Designing an antibody Fv against a Weissella MmcQ/YjbR family DNA-binding protein

The target is an MmcQ/YjbR family DNA-binding protein from Weissella, or possibly one domain of it: MSSDELMILVEDTIKAKLVYPFNAGNMHSKIIYHVYENERNDKMIAMVYEVKNKVYINLKLTPEHVDQVVEIAGVSRGFHMSKRHWVTIDINNTDVSQAELVKMLHESERLIANF

The starting Fv, numbered sequentially along each chain: VH: EVKLEESGGGLVQPGGSMKLSCAASGFDYKAGQLDWVRQSPEKGLEWVAEIWSTRVIVAIHYAESVKGRFTVSRDDSKSSVYLQMNSLRAEDTGIYYCSGIVFEYWGQGTLVTVSA VL: QVVLTQSPGIMSASPGEKVTITCSASSSVHFFYWFQQKPGTSPKLWIYSARNLESGVPARFRGSGSGTSYSLTISRMEAEDAATYYCQQSGNPPLTFGGGTKLEIK

A model of the two together, with the target as the first chain:
């Protein structure tokens, strides 16, 4: 799954706006961060990025769910985010199935909508 | 608001066939992210099938008890999902629900009775 | 396939009593849900991701657990809480439900 395909999956799964807070204006990041925000409160639901030919997605989960899913191969605690509430998934090197990824996307969307 | 409505249930003889429909209304996203779940006094709630489709992936899975006999399909133009049930058995008797968006939405159910 | 075993199958509680319903999994699960169902109605998602109350669920409900052991707790039983409660794991197919716990008001 390419980063473009993952972006299409996210856009088909959740209601969000795509923004580039780390790649706009005077930001000098070499990595393109595709940030999906809740349309009403502007909070991040998901972030898609590629580093050294690996495609990653960051998602918000409940702290208990984070503790459970980090046991799955290819899932780690969130990069530069609350390690209690966020996970990073190496999407092409994980035991997370596509159906499970969709469930995580819906959870992140719901948590952010209720924030 | 999303609403789901099942239809097509009724009385059928063992070995017969029946097609259930799940009509979705109030959709904010693409149709076809649905599960079929059935309920009987003997088995309680039992997951039957899922159909999940985006522009990049398709996930269709069946419970082992219905594999080869049941087929899920969708018609996006009608915002509907279908469950084709063949070779029906007495143990397939129950109320059939469609449920969507990771079980957030449930229809009212449609009764299927498989009896001689 | 993951087998979910709920306990008890049936129980009664007086108003104000603490209620605990348990669900045991045959192997570790990573996606776990609770549903409430009243007679003549469809199941309702009640608790998602083991701990999170669905919108509209009273704060007296609590979910807990991880791995193979989960519970639903009502801090103070109310008459409207009388229902059947189902646990569910929603990881990789096949998705499975527990047998249910019927909670009655005394």
């Amino acid at each position: 799954m390419s980063s473009d395909e993952l972006m299409i999956l996210v856009e088909d799964t959740i209601k969000a706006k795509l923004v580039y807070p780390f790649n706009a204006g005077n930001m000098h990041s070499k990595i393109i961060y595709h940030v999906y925000e809740n349309e009403r409160n502007d909070k991040m639901i998901a972030m898609v990025y590629e580093v050294k030919n690996k495609v990653y997605i960051n998602l918000k989960l409940t702290p208990e769910h984070v503790d459970q899913v980090v046991e799955i191969a290819g899932v780690s605690r969130g990069f530069h985010m609350s390690k209690r509430h966020w996970v990073t998934i190496d999407i092409n090197n994980t035991d997370v199935s596509q159906a499970e990824l969709v469930k995580m996307l819906h959870e992140s969307e719901r948590l952010i909508a209720n924030f | 608001e999303v609403k789901l409505e099942e239809s097509g249930g009724g009385l059928v003889q063992p070995g017969g066939s029946m097609k259930l429909s799940c009509a979705a209304s109030g959709f904010d996203y693409k149709a076809g992210q649905l599960d079929w779940v059935r309920q009987s006094p003997e088995k309680g709630l039992e997951w039957v099938a899922e159909i999940w489709s985006t522009r990049v992936i398709v996930a269709i899975h069946y419970a082992e008890s219905v594999k080869g006999r049941f087929t899920v399909s969708r018609d996006d133009s009608k915002s509907s999902v279908y469950l084709q049930m063949n070779s029906l058995r007495a143990e397939d008797t129950g109320i059939y629900y469609c449920s969507g968006i990771v079980f957030e939405y449930w229809g009212q159910g449609t009764l299927v009775t498989v009896s001689a | 396939q993951v087998v979910l075993t709920q306990s008890p199958g049936i129980m009664s509680a007086s108003p104000g009593e603490k209620v605990t319903i348990t669900c045991s999994a045959s192997s570790s699960v990573h996606f776990f849900y609770w549903f409430q169902q009243k007679p003549g109605t469809s199941p309702k998602l009640w608790i998602y991701s083991a701990r999170n109350l669905e919108s509209g669920v009273p704060a007296r409900f609590r979910g807990s657990g991880s791995g193979t052991s989960y519970s639903l707790t009502i801090s103070r039983m109310e008459a409207e809480d009388a229902a059947t409660y189902y646990c569910q794991q929603s990881g990789n197919p096949p998705l499975t439900f527990g047998g249910g716990t019927k909670l009655e008001i005394k």

All structures and binding outcomes here are computational estimates, and none has been measured.

1. Q: What do isoleucine in place of heavy-chain Thr54 and aspartate in place of light-chain Ser90 do to affinity for the target? A: They lower predicted affinity sharply, so the starting Fv remains the working design. Thr54 in CDR-H2 rests against target Leu9 and Asp12, while Ser90 in CDR-L3 makes a backbone hydrogen bond to target Lys103. The variant cannot be placed reliably on the target, and the effects of its mutations cannot be separated.

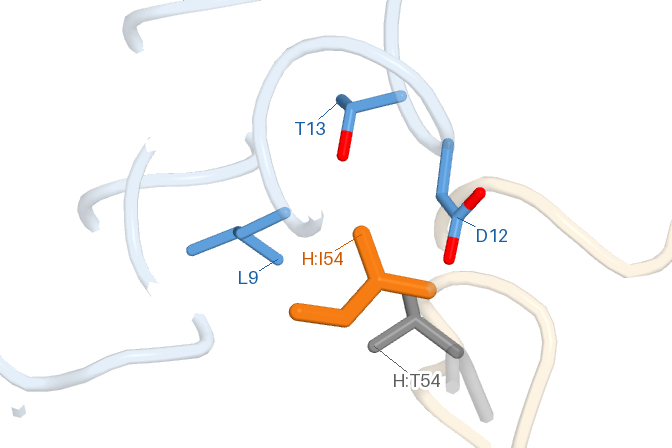
Isoleucine (orange) in place of heavy-chain Thr54 (gray), overlaid on the earlier pose, with target Leu9, Asp12 and Thr13 (blue). Each close-up shows one of several predicted models, with close polar atoms joined by dashes; only those that persist from model to model count as bonds in the text.

2. Q: Could threonine in place of heavy-chain Val102 weaken the interaction with the target? A: Yes, it is predicted to weaken it greatly, and the variant is dropped. Val102 in CDR-H3 lies against target Lys103 and His106. Threonine has a similar shape but trades a methyl for a hydroxyl, which may lack a partner in this particular design. No dependable model of the complex emerges to confirm that.

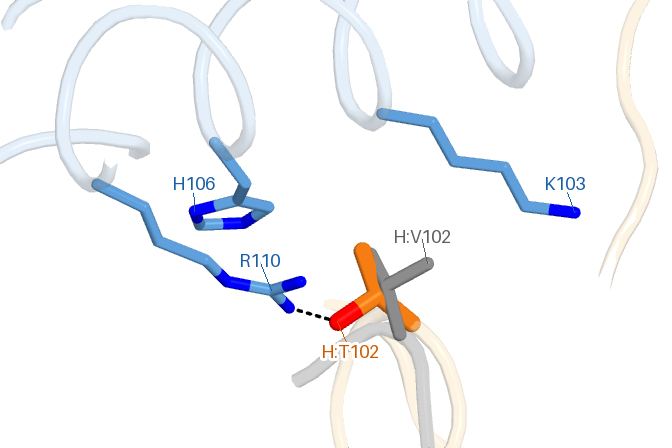
Threonine in place of heavy-chain Val102, with target Lys103, His106 and Arg110.

3. Q: Does asparagine in place of heavy-chain Asp28 strengthen or weaken the complex? A: It weakens the modelled complex, so Asp28 stays. This CDR-H1 aspartate forms a salt bridge with target Lys15. The variant's placement is uncertain, but asparagine keeps the size and removes the charge, which suggests that the charge is what matters.

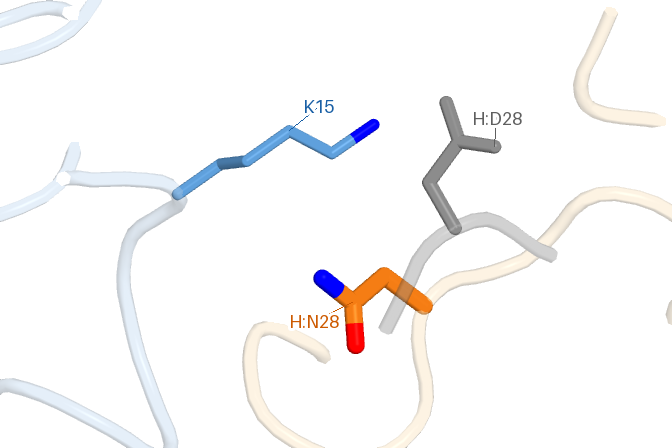
Asparagine in place of heavy-chain Asp28, overlaid on the earlier pose, with target Lys15.

4. Q: In which direction do glycine in place of heavy-chain Arg55 and glutamate in place of light-chain Asn92 push binding? A: Steeply downward in the prediction, and neither is kept. Arg55 in CDR-H2 touches target Ile8 and holds target Asp12 by a salt bridge and a backbone hydrogen bond. Asn92 in CDR-L3 hydrogen-bonds to target Ser97 and Glu100. Glycine cannot make the salt bridge, and glutamate might repel Glu100, though no reliable structure settles the cause.

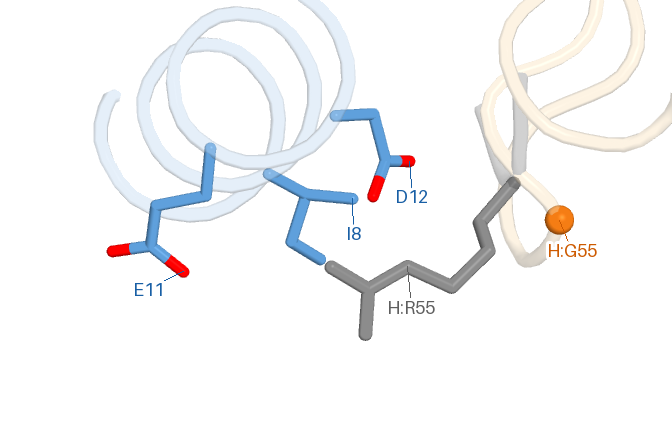
Glycine in place of heavy-chain Arg55, with target Ile8, Glu11 and Asp12.

5. Q: What does arginine in place of light-chain His30 do to affinity? A: It raises predicted affinity, and this variant becomes the working design. His30 in CDR-L1 contacts target Gln68 and Ile72 and makes a backbone hydrogen bond to target His65. Arginine gives up Gln68, keeps the others and adds a salt bridge to target Glu100. Its reach and positive charge probably explain the gain.

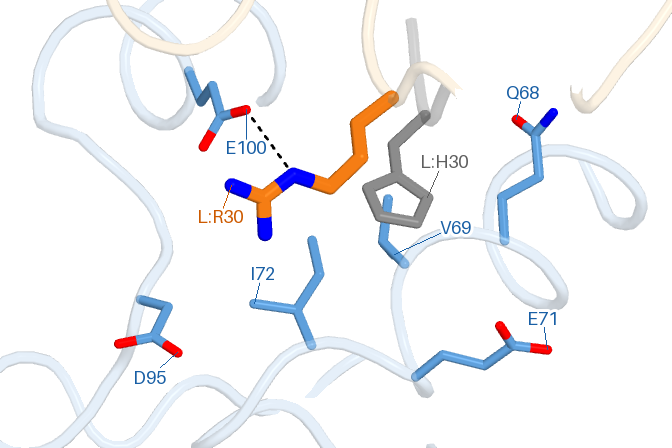
Arginine in place of light-chain His30, with target Gln68, Ile72, Asp95 and Glu100.

6. Q: Could tyrosine in place of heavy-chain Trp52 and tryptophan in place of light-chain Tyr33 weaken the interaction? A: Yes, a large loss is predicted, and both are discarded. In the working design, Trp52 in CDR-H2 sits against target Ala99 and Val102, while Tyr33 in CDR-L1 only grazes target Lys103. A hydroxyl beside a nonpolar patch or a larger ring near the lysine could be costly, but the variant yields no trustworthy contacts to check.

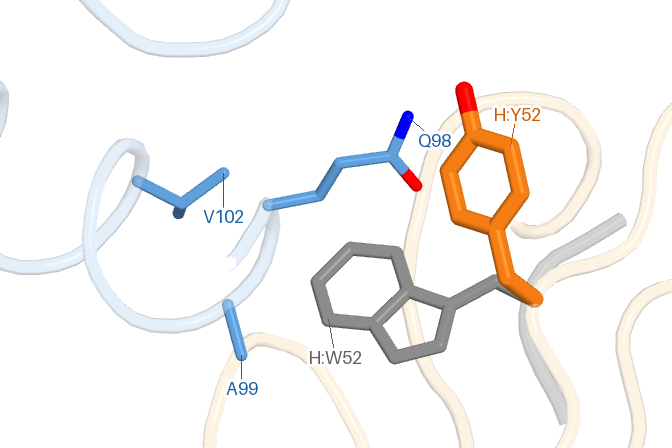
Tyrosine in place of heavy-chain Trp52, overlaid on the earlier pose, with target Gln98, Ala99 and Val102.

7. Q: Do phenylalanine in place of heavy-chain Tyr29 and tyrosine in place of light-chain Phe31 strengthen or weaken the complex? A: They weaken the modelled complex severely and are left behind. Tyr29 in CDR-H1 leans on target Thr13, and Phe31 in CDR-L1 nestles among target His65, Glu100, Lys103 and Met104. That pocket may not accept an added hydroxyl, but the variant's binding mode is unresolved, and the hydroxyl removed from Tyr29 could also matter.

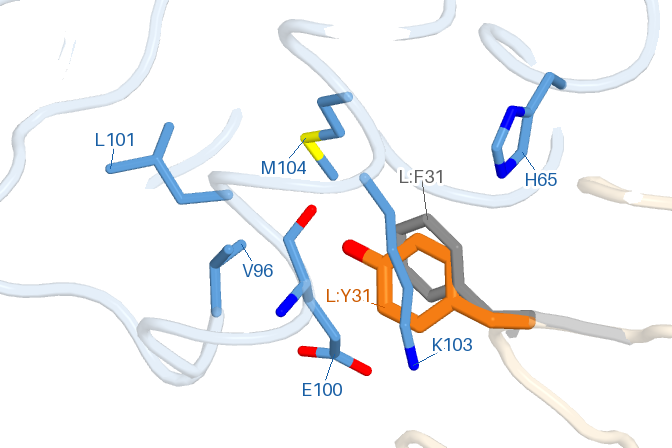
Tyrosine in place of light-chain Phe31, overlaid on the earlier pose, with target His65, Glu100, Lys103 and Met104.

8. Q: In which direction do glycine in place of heavy-chain Lys30 and serine in place of light-chain Gly91 push binding? A: Predicted binding falls a long way, and the working design stands. Lys30 in CDR-H1 lies against target Asp12, and Gly91 in CDR-L3 brushes target Glu100 and Lys103. With no convincing fit for the variant, losing a positive charge near Asp12 and crowding CDR-L3 both remain possible explanations.

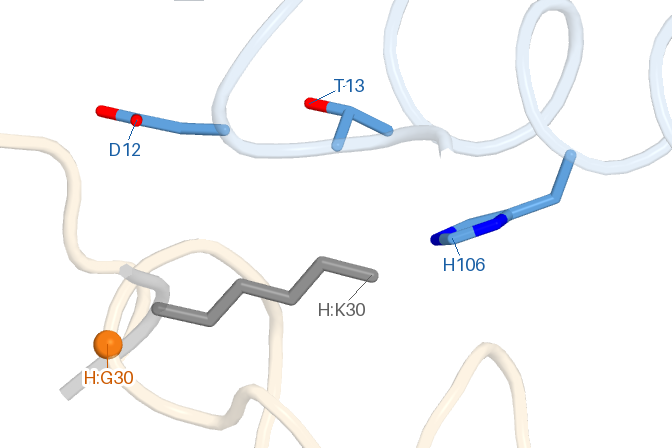
Glycine in place of heavy-chain Lys30, with target Asp12, Thr13 and His106.

9. Q: What do leucine in place of heavy-chain Trp52 and serine in place of light-chain Asn92 do to affinity? A: They raise computed affinity, and both join the working design. Leucine keeps tryptophan's contact with target Val102 and exchanges target Ala99 for Gln98. Serine preserves the hydrogen bond to target Ser97 but no longer presses on target Glu100. The smaller side chains may fit this helix more comfortably, although neither can be credited alone.

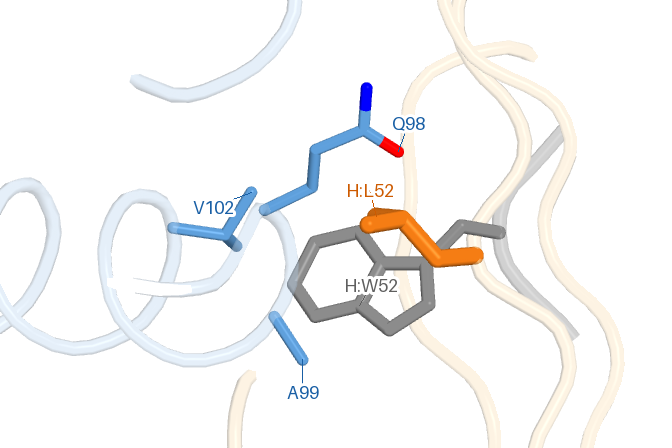
Leucine in place of heavy-chain Trp52, with the old binder overlaid on the new pose beside target Gln98, Ala99 and Val102.

10. Q: Could valine in place of heavy-chain Ala31 and threonine in place of heavy-chain Val102 weaken the interaction? A: Unlikely; they are predicted to strengthen it, and both are carried forward. Ala31 in CDR-H1 skims target Asp12, whereas Val31 has no lasting target contact. Thr102 retains the packing against target Lys103 and His106 and adds a hydrogen bond to His106. Elsewhere, light-chain Tyr48 gains contact with target Leu111. The same threonine fares badly in variant 2, so its effect apparently depends on Val31, the mutations adopted since, or both.

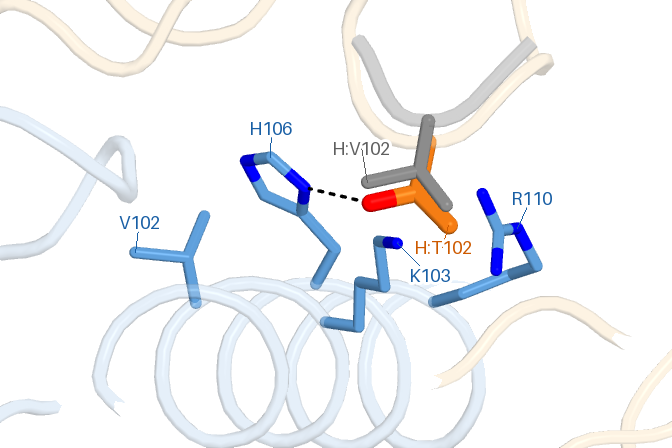
Threonine in place of heavy-chain Val102, with the target's Val102, Lys103, His106 and Arg110.

11. Q: Does arginine in place of light-chain Ser90 strengthen or weaken the complex? A: It greatly weakens the predicted complex, so serine stays. Ser90 now only just reaches target Lys103. Arginine would bring bulk and a like charge toward that lysine, though its actual placement is unclear. Aspartate here also accompanies a large loss in variant 1, consistent with a preference for a small, neutral residue.

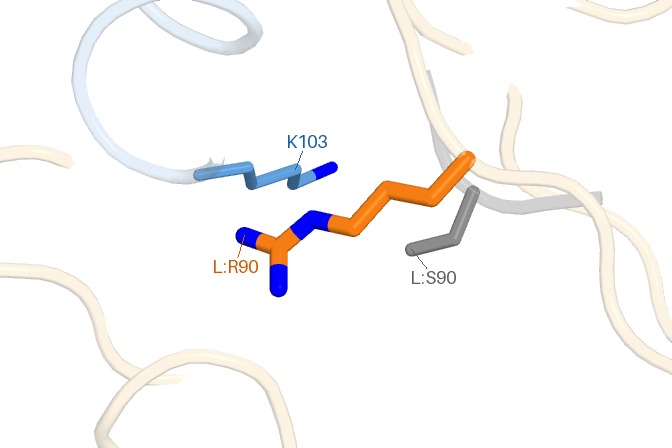
Arginine in place of light-chain Ser90, overlaid on the earlier pose, with target Lys103.

12. Q: In which direction do histidine in place of heavy-chain Tyr29 and tryptophan in place of light-chain Phe31 push binding? A: Downward, by prediction, and neither is adopted. Tyr29 lightly touches target Asp12, Thr13 and Lys15, while histidine settles against Lys15. Tryptophan keeps the contacts of Phe31 and adds a hydrogen bond to target Glu100, but light-chain Ser92 loses its bond to target Ser97. These contacts do not clearly explain the decline, and they show that a new hydrogen bond need not improve a design.

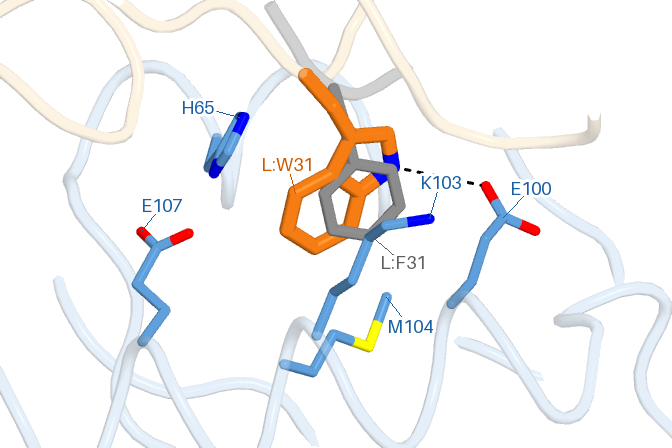
Tryptophan in place of light-chain Phe31, with target His65, Glu100, Lys103, Met104 and Glu107.

13. Q: What does valine in place of heavy-chain Ile101 do to affinity? A: Nothing meaningful; predicted affinity holds steady, and isoleucine is retained. Either residue at this CDR-H3 position rests on target His106 and makes a backbone hydrogen bond to target Arg110, so the extra carbon seems dispensable. Light-chain Asn52 loses its packing against target Thr62 at no evident cost.

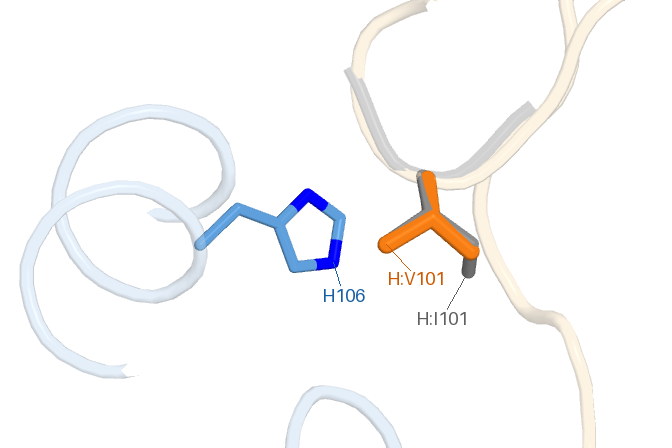
Valine in place of heavy-chain Ile101, with target His106.

14. Q: Could aspartate in place of light-chain Glu54 weaken the interaction? A: Unlikely; binding is expected to stay similar, and the working design keeps glutamate. Glu54 in CDR-L2 forms a salt bridge with target Arg110 that the shorter aspartate does not maintain. That bridge appears to add little, perhaps because heavy-chain Glu104 also pairs with Arg110.

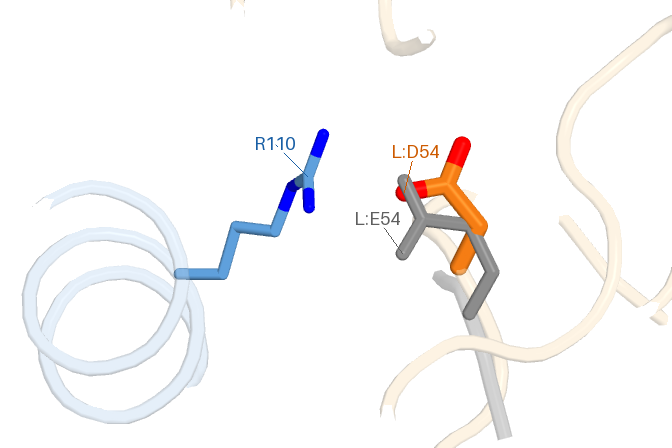
Aspartate in place of light-chain Glu54, with target Arg110.

15. Q: Does glycine in place of light-chain Ser92 strengthen or weaken the complex? A: It does neither in the model, and serine remains. The hydrogen bond to target Ser97 disappears, leaving only glancing contact with target Ser97, Ala99 and Glu100. The bond may be worth little because water can satisfy the same groups.

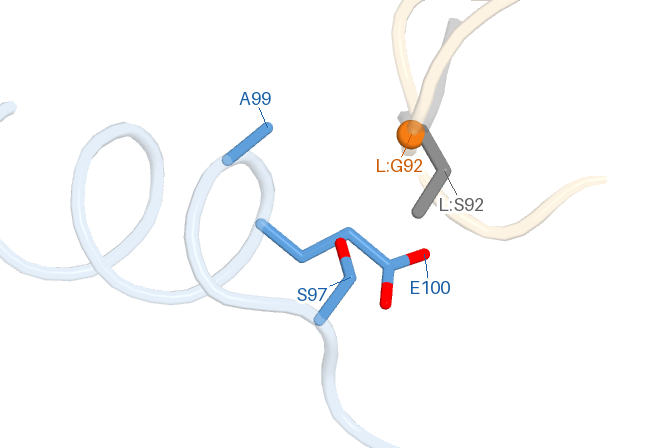
Glycine in place of light-chain Ser92, with target Ser97, Ala99 and Glu100.

16. Q: In which direction do phenylalanine in place of heavy-chain Arg55 and tyrosine in place of light-chain Asn52 push binding? A: Far downward in the prediction, and both are set aside. Arg55 now forms salt bridges with target Glu11 and Asp12, while Asn52 in CDR-L2 hydrogen-bonds to target Thr62. The variant finds no well-defined position on the target. As in variant 4, losing arginine's charge is a plausible cause, but the accompanying mutation could contribute.

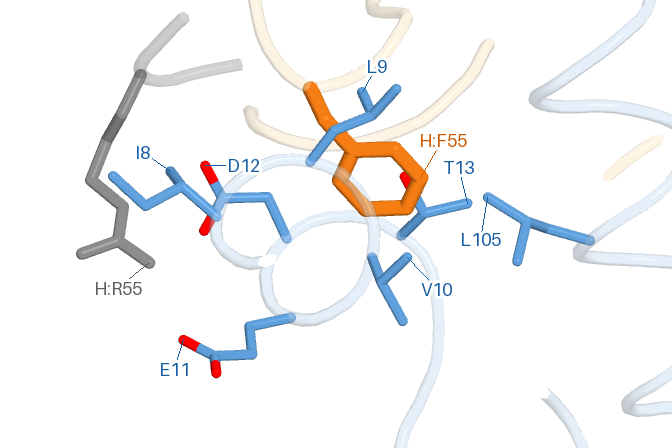
Phenylalanine in place of heavy-chain Arg55, overlaid on the earlier pose, with target Ile8, Leu9, Glu11 and Asp12.

The best design overall is variant 10, predicted to bind far better than the start. It carries heavy-chain Val31, Leu52 and Thr102 with light-chain Arg30 and Ser92.

Its sequence is: VH: EVKLEESGGGLVQPGGSMKLSCAASGFDYKVGQLDWVRQSPEKGLEWVAEILSTRVIVAIHYAESVKGRFTVSRDDSKSSVYLQMNSLRAEDTGIYYCSGITFEYWGQGTLVTVSA VL: QVVLTQSPGIMSASPGEKVTITCSASSSVRFFYWFQQKPGTSPKLWIYSARNLESGVPARFRGSGSGTSYSLTISRMEAEDAATYYCQQSGSPPLTFGGGTKLEIK

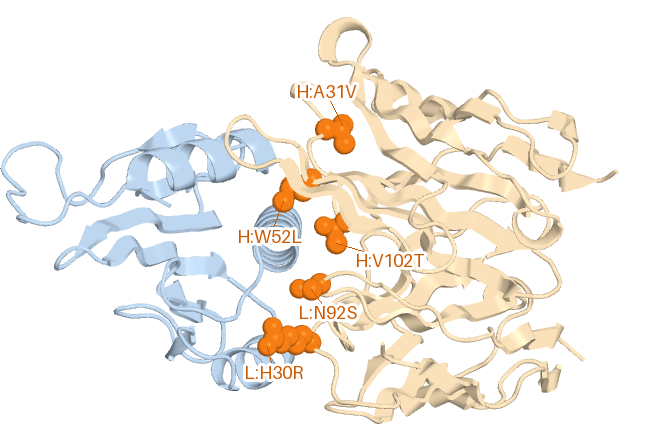
The whole final complex, with the target pale blue, the binder pale orange and the side chains that differ from the start as orange spheres.

What does this target want from a binder? The predictions favor complementary charges around nonpolar packing. Single mutations support a negative side chain at heavy-chain 28, facing target Lys15, and a long positive one at light-chain 30, reaching target Glu100. Arginine at heavy-chain 55, beside target Glu11 and Asp12, also looks valuable, although it is only replaced in paired mutations.

For packing, the models favor phenylalanine at light-chain 31, among target His65, Glu100, Lys103 and Met104, and leucine at heavy-chain 52, against target Val102; both preferences rest on paired mutations. Heavy-chain Thr54, Val56 and Ile57 cover target Leu9. Target His106 accepts isoleucine or valine at heavy-chain 101, along with a hydrogen-bonding threonine at heavy-chain 102 in the setting of the final design.

The predictions argue against bulk or charge at light-chain 90, against neutralizing heavy-chain Asp28 and, less certainly, against enlarging light-chain Phe31 or removing heavy-chain Arg55. They tolerate losing either the salt bridge of light-chain Glu54 or the hydrogen bond of light-chain Ser92. They also favor judging each mutation within the design that carries it, since heavy-chain Thr102 appears in both a large loss and a gain.